# Nanobody variants against a DUF2288 domain-containing protein

The target is a bacterial DUF2288 domain-containing protein: MPTTQPLEDQDALERARINQETARLPWRELQRFFAQGRVIAVAPELDLVELALRCSRDEAQTIAADLEQGRLAPVSDDQARTWLETDAEVWAVVVKPWVLVQDRA

The starting nanobody, numbered sequentially along its chain: EVQLVESGGGLVQPGGSLTLSCAASGSISRIFRMAWYRQAPGKKRELVAGINSGGYINYMDSVKGRFTISRDNAKNSVYLQMNSLRAEDTAVYYCAARTFFGMLPDYWGQGTLVTVSS

The two are predicted to dock like this:
Amino acid sequence: MPTTQPLEDQDALERARINQETARLPWRELQRFFAQGRVIAVAPELDLVELALRCSRDEAQTIAADLEQGRLAPVSDDQARTWLETDAEVWAVVVKPWVLVQDRA
Amino acid sequence: EVQLVESGGGLVQPGGSLTLSCAASGSISRIFRMAWYRQAPGKKRELVAGINSGGYINYMDSVKGRFTISRDNAKNSVYLQMNSLRAEDTAVYYCAARTFFGMLPDYWGQGTLVTVSS
């Protein structure tokens, strides 16, 4: 009787779930989460799905590096204002209790 | 503000078992991860086991297969089942909570002493 899956299979399943849950939506629809301080901006050079997987696994060393280099940061008031003024769309995915967002085409 | 209250520590013989509990209260909706740390006299505090909001679990190598972390979301509690205890597991065990990825814990409990001795 199988009781566990190999770690690599579990990562693949989680990556697929994250990919399915990643959506592009208007920034204005995230205002409640932004007001609660739950929205994290992700630099455009990062792969959002892979980053969300690393966050969900709490891969601290790579996350700390991204934070130090500014590739992850809370969405600033200035950025939020700009996205509202331009009616921007962002890619978004949830890693509870946070919402990761990325501004790219 | 989050408050963490540990319980379940005590004196146990080598090979024995204990269950530690940590109840969280306050602004708990912002917690990403809860974890157990321990600190033996004269040593650095070290991560023992953690569980994040999505259910992902990690253990330090020396406790894998002996300790099990679990969570009861209805009670806002995490547990550490410690089996096959050894003298080197003697330490003060702390419950900790962290709101953000890859950072040090934001909140700590007061600690509960586990002594493994014959």
């Amino acid at each position: 009787m199988p009781t566990t899956q190999p770690l690599e299979d579990q990562d693949a399943l989680e990556r697929a779930r994250i990919n399915q849950e990643t959506a592009r939506l208007p920034w204005r629809e995230l205002q409640r989460f932004f007001a609660q301080g739950r929205v994290i901006a992700v630099a455009p050079e990062l792969d959002l799905v892979e980053l969300a997987l690393r966050c969900s696994r709490d891969e601290a060393q790579t996350i700390a590096a991204d934070l130090e280099q500014g590739r992850l940061a809370p969405v600033s008031d200035d950025q939020a204002r700009t996205w509202l003024e331009t009616d921007a769309e962002v890619w978004a995915v949830v890693v509870k209790p946070w919402v990761l967002v990325q501004d790219r085409a | 503000e989050v408050q963490l209250v540990e319980s379940g520590g005590g004196l146990v013989q080598p090979g024995g078992s204990l269950t530690l509990s940590c109840a969280a209260s306050g602004s708990i909706s912002r917690i990403f991860r809860m974890a157990w740390y321990r600190q033996a006299p004269g040593k650095k505090r070290e991560l023992v086991a953690g569980i994040n909001s999505g259910g992902y679990i990690n253990y330090m190598d020396s406790v894998k297969g002996r300790f099990t972390i679990s969570r009861d979301n209805a009670k806002n509690s995490v547990y550490l089942q410690m089996n096959s205890l050894r003298a080197e597991d003697t330490a003060v065990y702390y419950c900790a909570a962290r709101t953000f990825f890859g950072m040090l814990p934001d909140y700590w409990g007061q600690g509960t002493l586990v002594t493994v001795s014959s």

Every structure and outcome here is a computed prediction, and none comes from a measurement.

## 1. Asn52→Gly

Q: What happens when Asn52, in the binder's CDR2 loop, becomes glycine?

A: The variant underperforms the starting design in silico by a wide margin. Asn52 hydrogen-bonds to the backbone of target Ser56, whereas the glycine variant has no reliable predicted placement. Removing the side chain may leave a gap or make the loop too flexible.

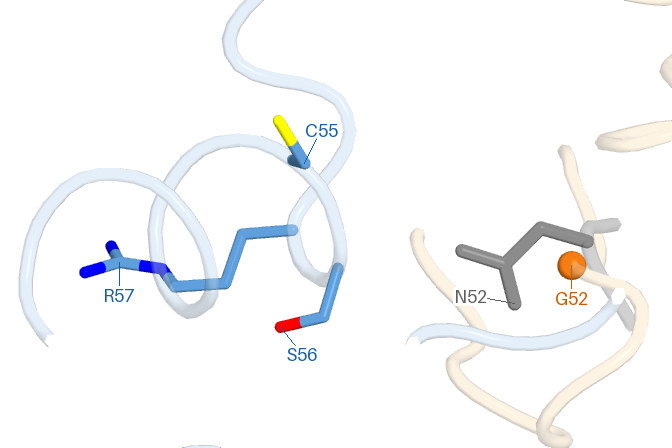
Asn52→Gly is shown with the old side chain in gray, the new residue in orange, and target Cys55, Ser56 and Arg57 in blue. Throughout, dashed lines are the polar contacts of just the one model drawn; a bond that most other predictions lack is treated as absent in the text.

## 2. Arg33→Tyr

Q: How does the binder fare with tyrosine in place of Arg33 in CDR1?

A: This change is expected to reduce affinity sharply. Arg33 lies against target Asp58 and forms a salt bridge with it. The variant yields no dependable complex, plausibly because a neutral ring cannot balance that negative charge.

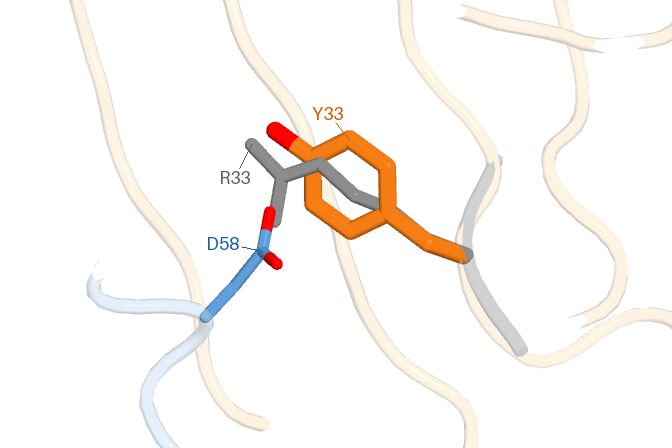
Arg33→Tyr is overlaid on the earlier design's pose beside target Asp58.

## 3. Asn52→Gln

Q: What does lengthening binder Asn52 to glutamine do?

A: It is expected to reduce affinity greatly. Glutamine keeps the amide that asparagine offers to the backbone of target Ser56, yet the binder's placement becomes uncertain. The extra methylene may make the side chain too long for this site.

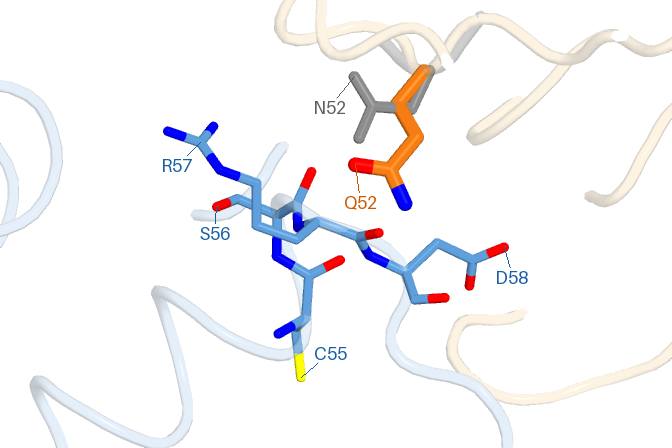
Asn52→Gln is superimposed on the earlier pose with target Cys55, Ser56, Arg57 and Asp58.

## 4. Tyr56→Leu

Q: How does leucine compare with the binder's Tyr56 in CDR2?

A: Leucine underperforms in silico. Tyr56 rests against target Arg57, and without it no trustworthy arrangement emerges. A flat aromatic ring probably suits the arginine better than a branched aliphatic group does.

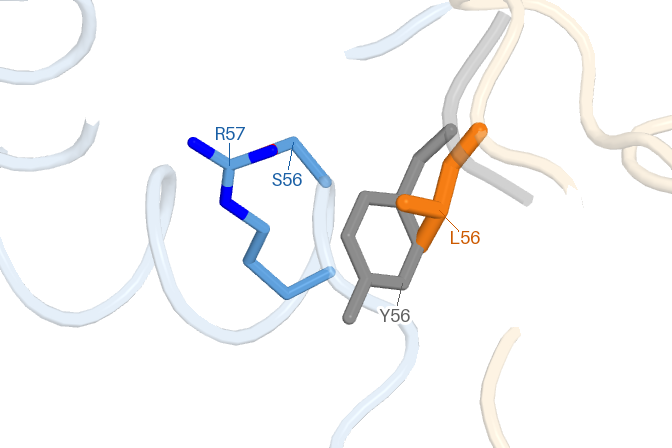
Tyr56→Leu appears next to target Ser56 and Arg57.

## 5. Ser29→Met

Q: What follows from replacing Ser29 in the binder's CDR1 with methionine?

A: The change is expected to enhance affinity, and this variant replaces the starting design as the current lead. Serine only grazes target Arg38 and Pro97, and methionine only grazes Pro97. Binder Arg33 also loses its packing against target Asp58. Methionine offers more nonpolar surface, but these contacts do not explain the gain.

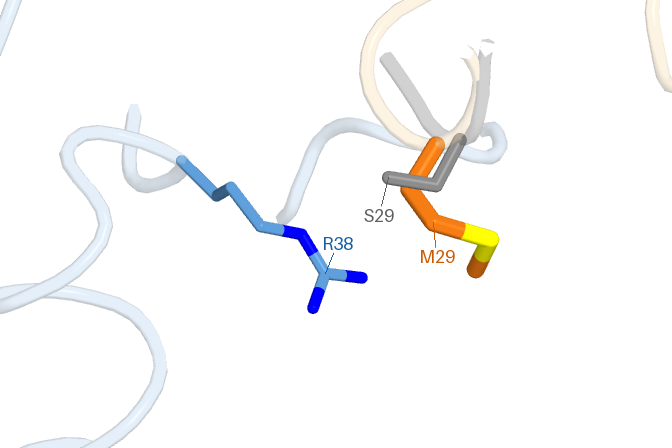
Ser29→Met is drawn with target Arg38.

## 6. Phe101→Leu

Q: With Met29 in place, what is the effect of changing Phe101 in the binder's CDR3 to leucine?

A: In silico, the variant severely underperforms the current lead. Phe101 nestles among target Cys55, Ile63, Val95, Trp98 and Leu100, a hydrophobic pocket formed by helix and strand residues. The leucine variant cannot be placed with confidence, which suggests that the ring's size and shape matter as well as its hydrophobicity.

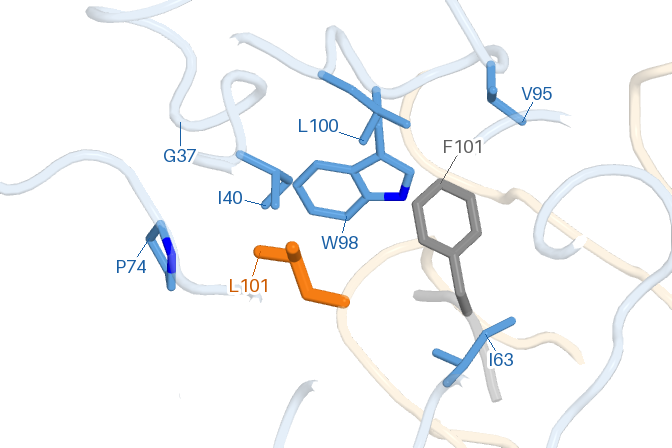
Phe101→Leu is laid onto the earlier pose among target residues including Ile63, Val95, Trp98 and Leu100.

## 7. Phe101→Ser

Q: What if binder Phe101 becomes serine?

A: A large reduction in affinity is expected. No convincing complex remains once the ring is removed from beside target Val95, Trp98 and Leu100. A small polar side chain would presumably leave their pocket mostly empty.

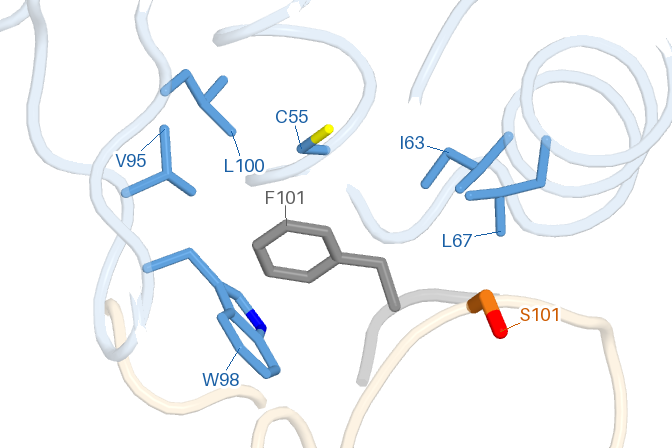
Phe101→Ser is shown with target Cys55, Ile63, Leu67, Val95, Trp98 and Leu100.

## 8. Arg30→Lys

Q: How does exchanging Arg30 for lysine in CDR1 affect the binder?

A: Predicted affinity is essentially unchanged, and the current lead keeps arginine. Either residue hydrogen-bonds to the backbone of target Gln36, so both of these long, positive side chains appear able to serve here.

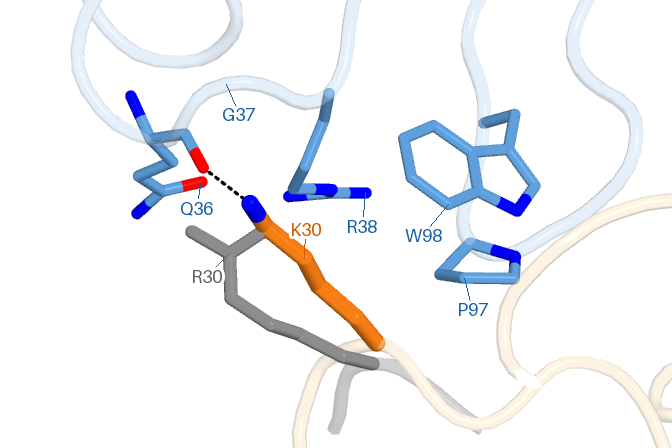
Arg30→Lys is pictured with target Gln36, Gly37, Arg38, Pro97 and Trp98.

## 9. Ser53→Asp

Q: What does aspartate do in place of Ser53 in the binder's CDR2?

A: It underperforms heavily in silico. Ser53 sits against target Lys96 and hydrogen-bonds to its backbone, while the variant has no well-defined docking position. Although aspartate could in principle pair with lysine, a larger, charged group may be hard to accommodate so close to the backbone.

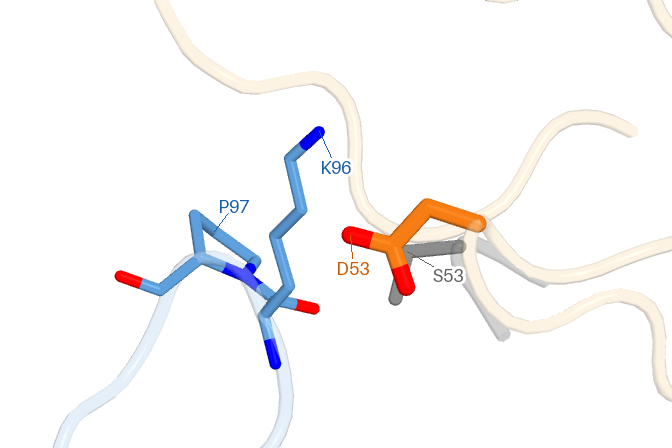
Ser53→Asp is overlaid on the earlier pose near target Lys96 and Pro97.

## 10. Gly102→Trp

Q: How does the binder respond when Gly102 in CDR3 becomes tryptophan?

A: The change is expected to reduce affinity steeply. In the current lead, Gly102 just brushes target Asp58 and Ala60. With tryptophan the modelled complex is unreliable, perhaps because the loop cannot house an indole and keep its shape.

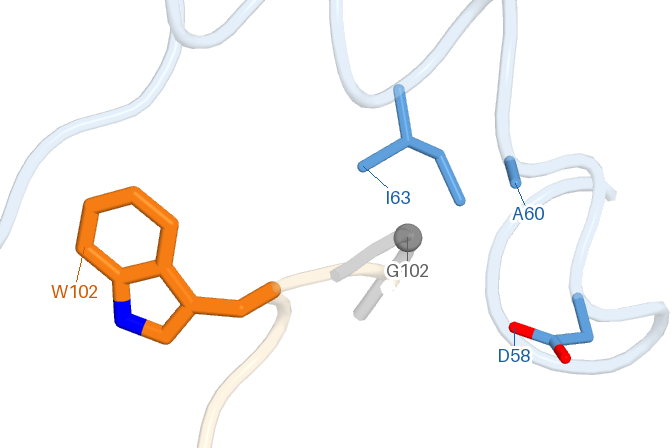
Gly102→Trp is superimposed on the earlier pose with target Asp58, Ala60 and Ile63.

## 11. Ser53→Ala

Q: What results from changing binder Ser53 to alanine?

A: The variant outperforms the current lead in silico, so Ala53 is carried forward with Met29. Alanine gives up the hydrogen bond to the backbone of target Lys96 but still packs against that residue. Elsewhere, binder Phe32 gains contact with target Trp98, and binder Arg33 again lies against target Asp58.

Taken with the aspartate result, this suggests that a compact fit matters more here than polarity. A hydroxyl must shed water to enter an interface, and its hydrogen bond may not repay that cost.

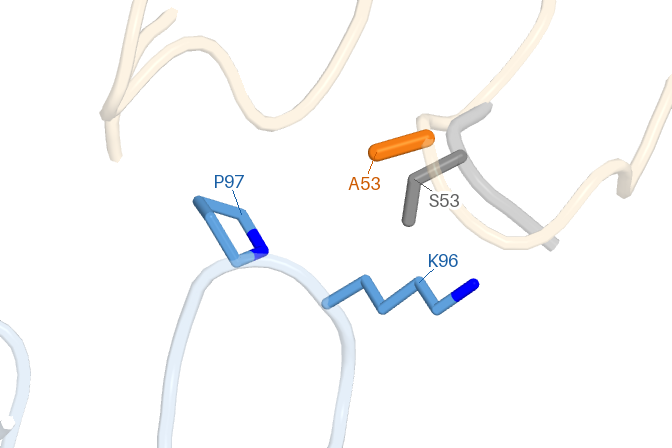
Ser53→Ala appears beside target Lys96 and Pro97.

## 12. Asn52→Thr

Q: How does threonine fare in place of binder Asn52?

A: It is expected to enhance affinity, and Thr52 joins Met29 and Ala53 in the current lead. The hydrogen bond to the backbone of target Ser56 gives way to faint contact with target Ser56 and Asp58, so the contacts alone do not account for the improvement.

One reading that also fits glycine and glutamine is that a short, branched side chain supports CDR2 without crowding the target.

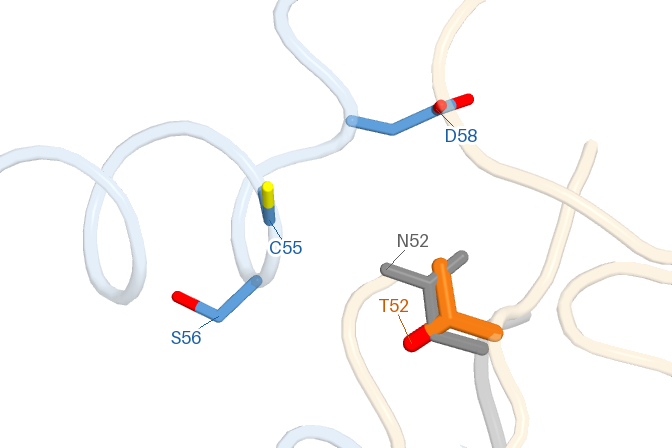
Asn52→Thr is drawn with target Cys55, Ser56 and Asp58.

## 13. Gly102→Ile

Q: What is the effect of isoleucine at the binder's Gly102?

A: This variant underperforms markedly in silico. Glycine's light contact with target Asp58 and Ala60 becomes similarly light contact with Ala60 and Leu67. Over in CDR1, binder Met29 and Arg30 lose the packing they now have against target Gln36 and Arg38, respectively. Bulk in CDR3 may therefore shift how the whole binder sits.

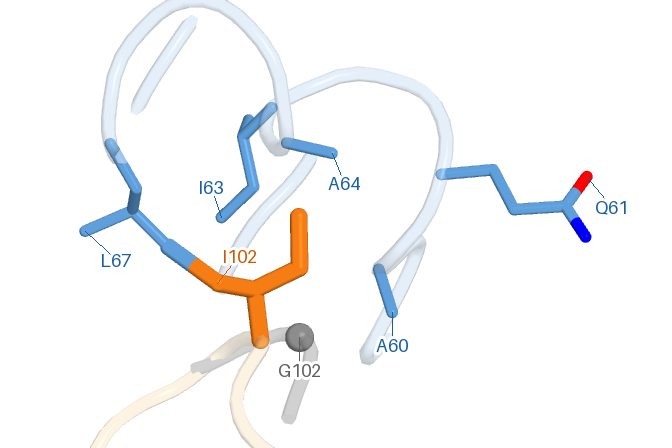
Gly102→Ile is shown with target Ala60, Gln61, Ile63, Ala64 and Leu67.

## 14. Asn58→Lys

Q: What happens if Asn58 in the binder's CDR2 becomes lysine?

A: The variant is about level with the current lead in silico and is not carried forward. Asparagine has no persistent contact with the target, whereas lysine hydrogen-bonds to the backbone of target Arg57 and Asp58. The cost of restraining a flexible, well-hydrated side chain may cancel the benefit.

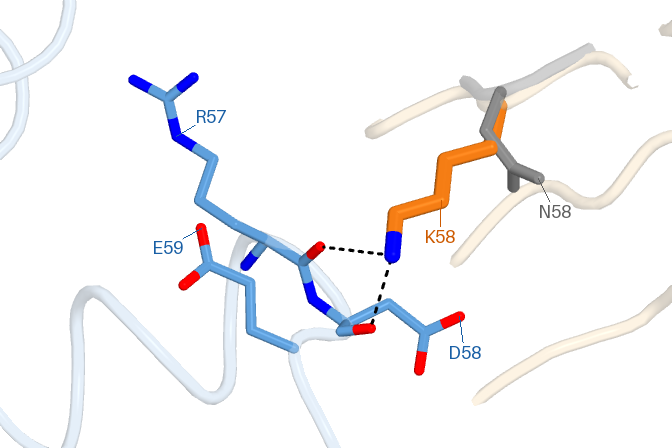
Binder Asn58→Lys is pictured near target Arg57, Asp58 and Glu59.

## 15. Phe101→Leu

Q: How does Phe101→Leu behave now that the binder also carries Thr52 and Ala53?

A: Once again, it is expected to reduce affinity greatly. Phenylalanine here engages target Cys55, Val95, Trp98 and Leu100, while leucine packs against Cys55 and Ile63. Leucine thus reaches the pocket's helical side but loses the strand residues, which probably explains the drop.

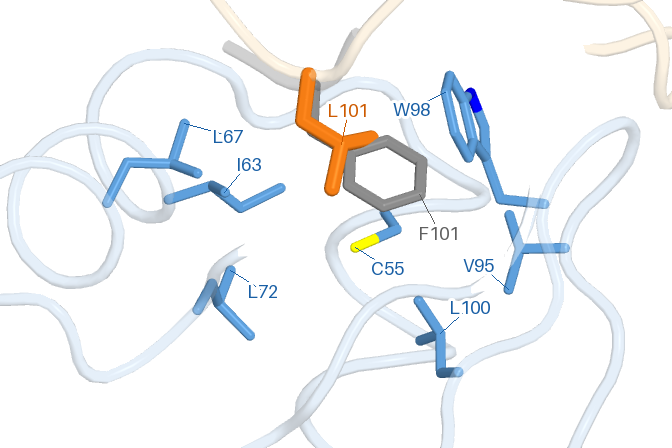
Phe101→Leu appears among target Cys55, Ile63, Leu67, Leu72, Val95, Trp98 and Leu100.

## 16. Phe101→Lys

Q: What does lysine do in place of binder Phe101?

A: It underperforms in silico by a large margin. The ring's packing against target Cys55, Val95, Trp98 and Leu100 has no credible replacement, as the binder's position becomes uncertain. Lysine lacks the ring's shape, and burying its charge among these residues would likely be costly.

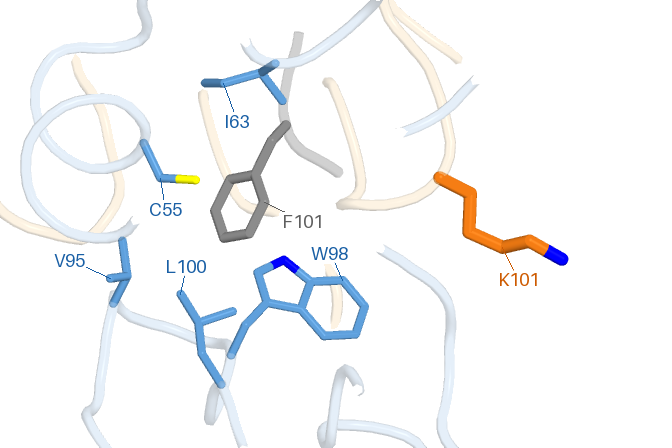
Phe101→Lys is laid onto the earlier pose with target Cys55, Ile63, Val95, Trp98 and Leu100.

## 17. Gly102→Val

Q: How does valine compare with the binder's Gly102?

A: Valine is expected to reduce affinity, though less severely than isoleucine. It skims target Ala60 and Leu67 where glycine skims Asp58 and Ala60. Even this modest branched side chain may constrain the loop, with no firm packing in return.

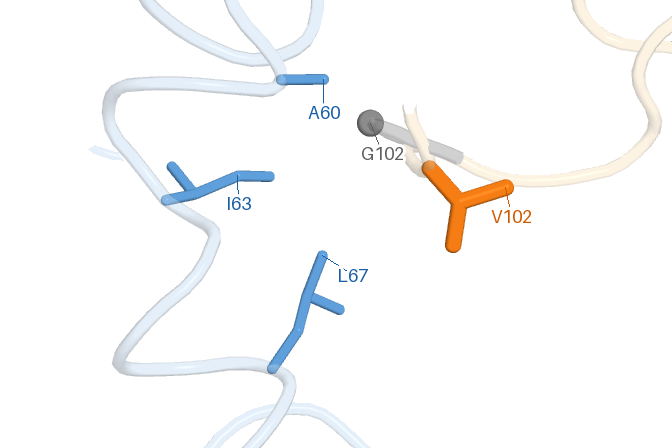
Gly102→Val is drawn beside target Ala60, Ile63 and Leu67.

## 18. Met103→Leu

Q: What comes of replacing Met103 in the binder's CDR3 with leucine?

A: Affinity is expected to stay about the same, and methionine is retained. Met103 makes no lasting contact with the target, while leucine settles against target Ala60. An alanine methyl group may offer too little surface to make a difference.

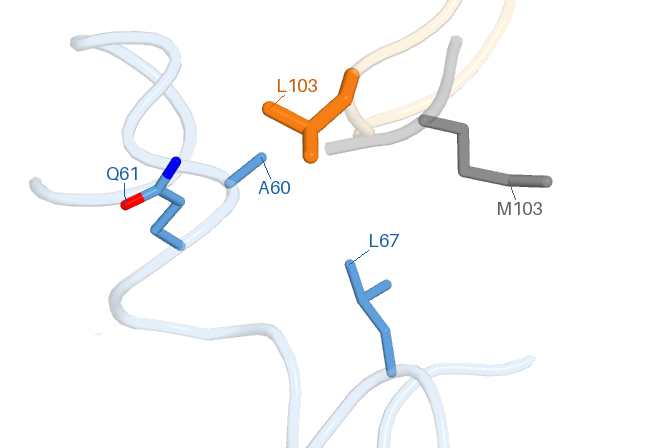
Met103→Leu is shown near target Ala60, Gln61 and Leu67.

## 19. Gly102→Trp

Q: What does Gly102→Trp do in the binder that carries Thr52 and Ala53?

A: The variant greatly underperforms the current lead in silico. In place of glycine's glancing contact with target Asp58 and Ala60, tryptophan presses against target Ile63 and Leu67. However, binder Phe100 loses its own contact with Leu67, so the indole appears to compete for surface that the loop already uses.

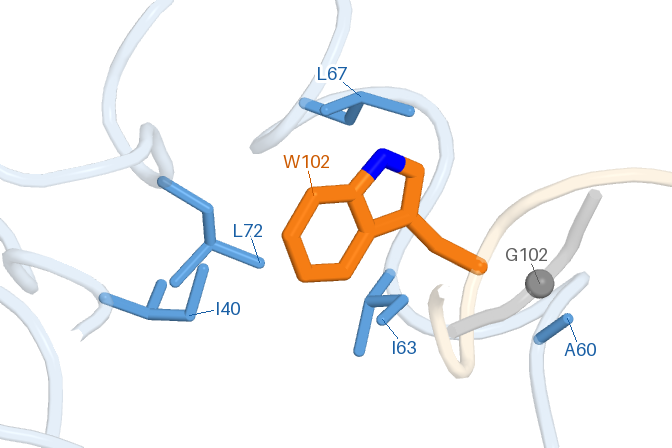
Gly102→Trp is pictured with target Ile40, Ala60, Ile63, Leu67 and Leu72.

## The final design

The best design overall combines Ser29→Met, Asn52→Thr and Ser53→Ala. It far outperforms the starting nanobody in silico, and its interface is predicted with confidence.

Final sequence: EVQLVESGGGLVQPGGSLTLSCAASGSIMRIFRMAWYRQAPGKKRELVAGITAGGYINYMDSVKGRFTISRDNAKNSVYLQMNSLRAEDTAVYYCAARTFFGMLPDYWGQGTLVTVSS

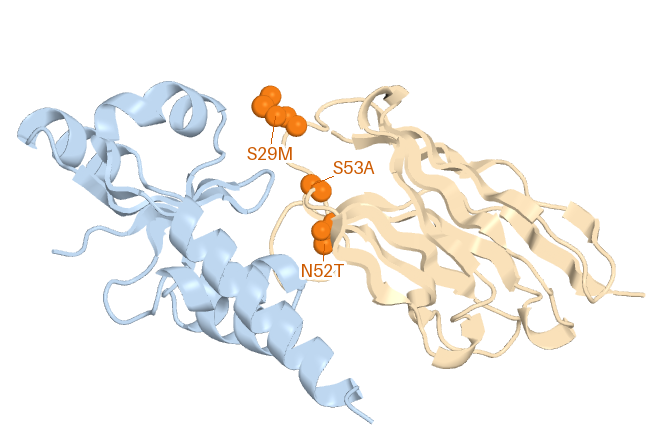
The whole final complex shows the target in pale blue and the binder in pale orange, with the side chains from Ser29→Met, Asn52→Thr and Ser53→Ala as orange spheres.

## What this target wants from a binder

The predictions favor an aromatic CDR3 against the target's hydrophobic surface. Binder Phe101 sits among target Cys55, Val95, Trp98 and Leu100, and leucine, serine and lysine all fall far short there. Binder Phe100 covers target Ile40, Leu67 and Trp98, and the backbone of binder Thr99 hydrogen-bonds to that same tryptophan, though neither position is varied. At binder position 102, glycine is preferred to every larger residue tried.

Around target Asp58, the models favor positive charge. Binder Arg33 and Arg98 both form salt bridges with it, and tyrosine is a poor substitute at position 33. In CDR2 they favor an aromatic Tyr56 against target Arg57, a small, neutral Ala53 against target Lys96, and a compact Thr52. Leucine at 56, aspartate at 53, and glycine or glutamine at 52 are disfavored.

In the final CDR1, Met29 lies against target Gln36 and Arg38, and Phe32 against target Asp58, Pro97 and Trp98. Binder Arg30 hydrogen-bonds to the backbone of target Gly37 and packs against Arg38 and Trp98, although lysine does about as well in an earlier lead.

Added contacts from binder positions 58 and 103 bring no clear predicted gain. Overall, the predictions favor preserving the aromatic packing and salt bridges, keeping short, uncharged side chains at binder positions 52 and 53, and avoiding bulk at 102.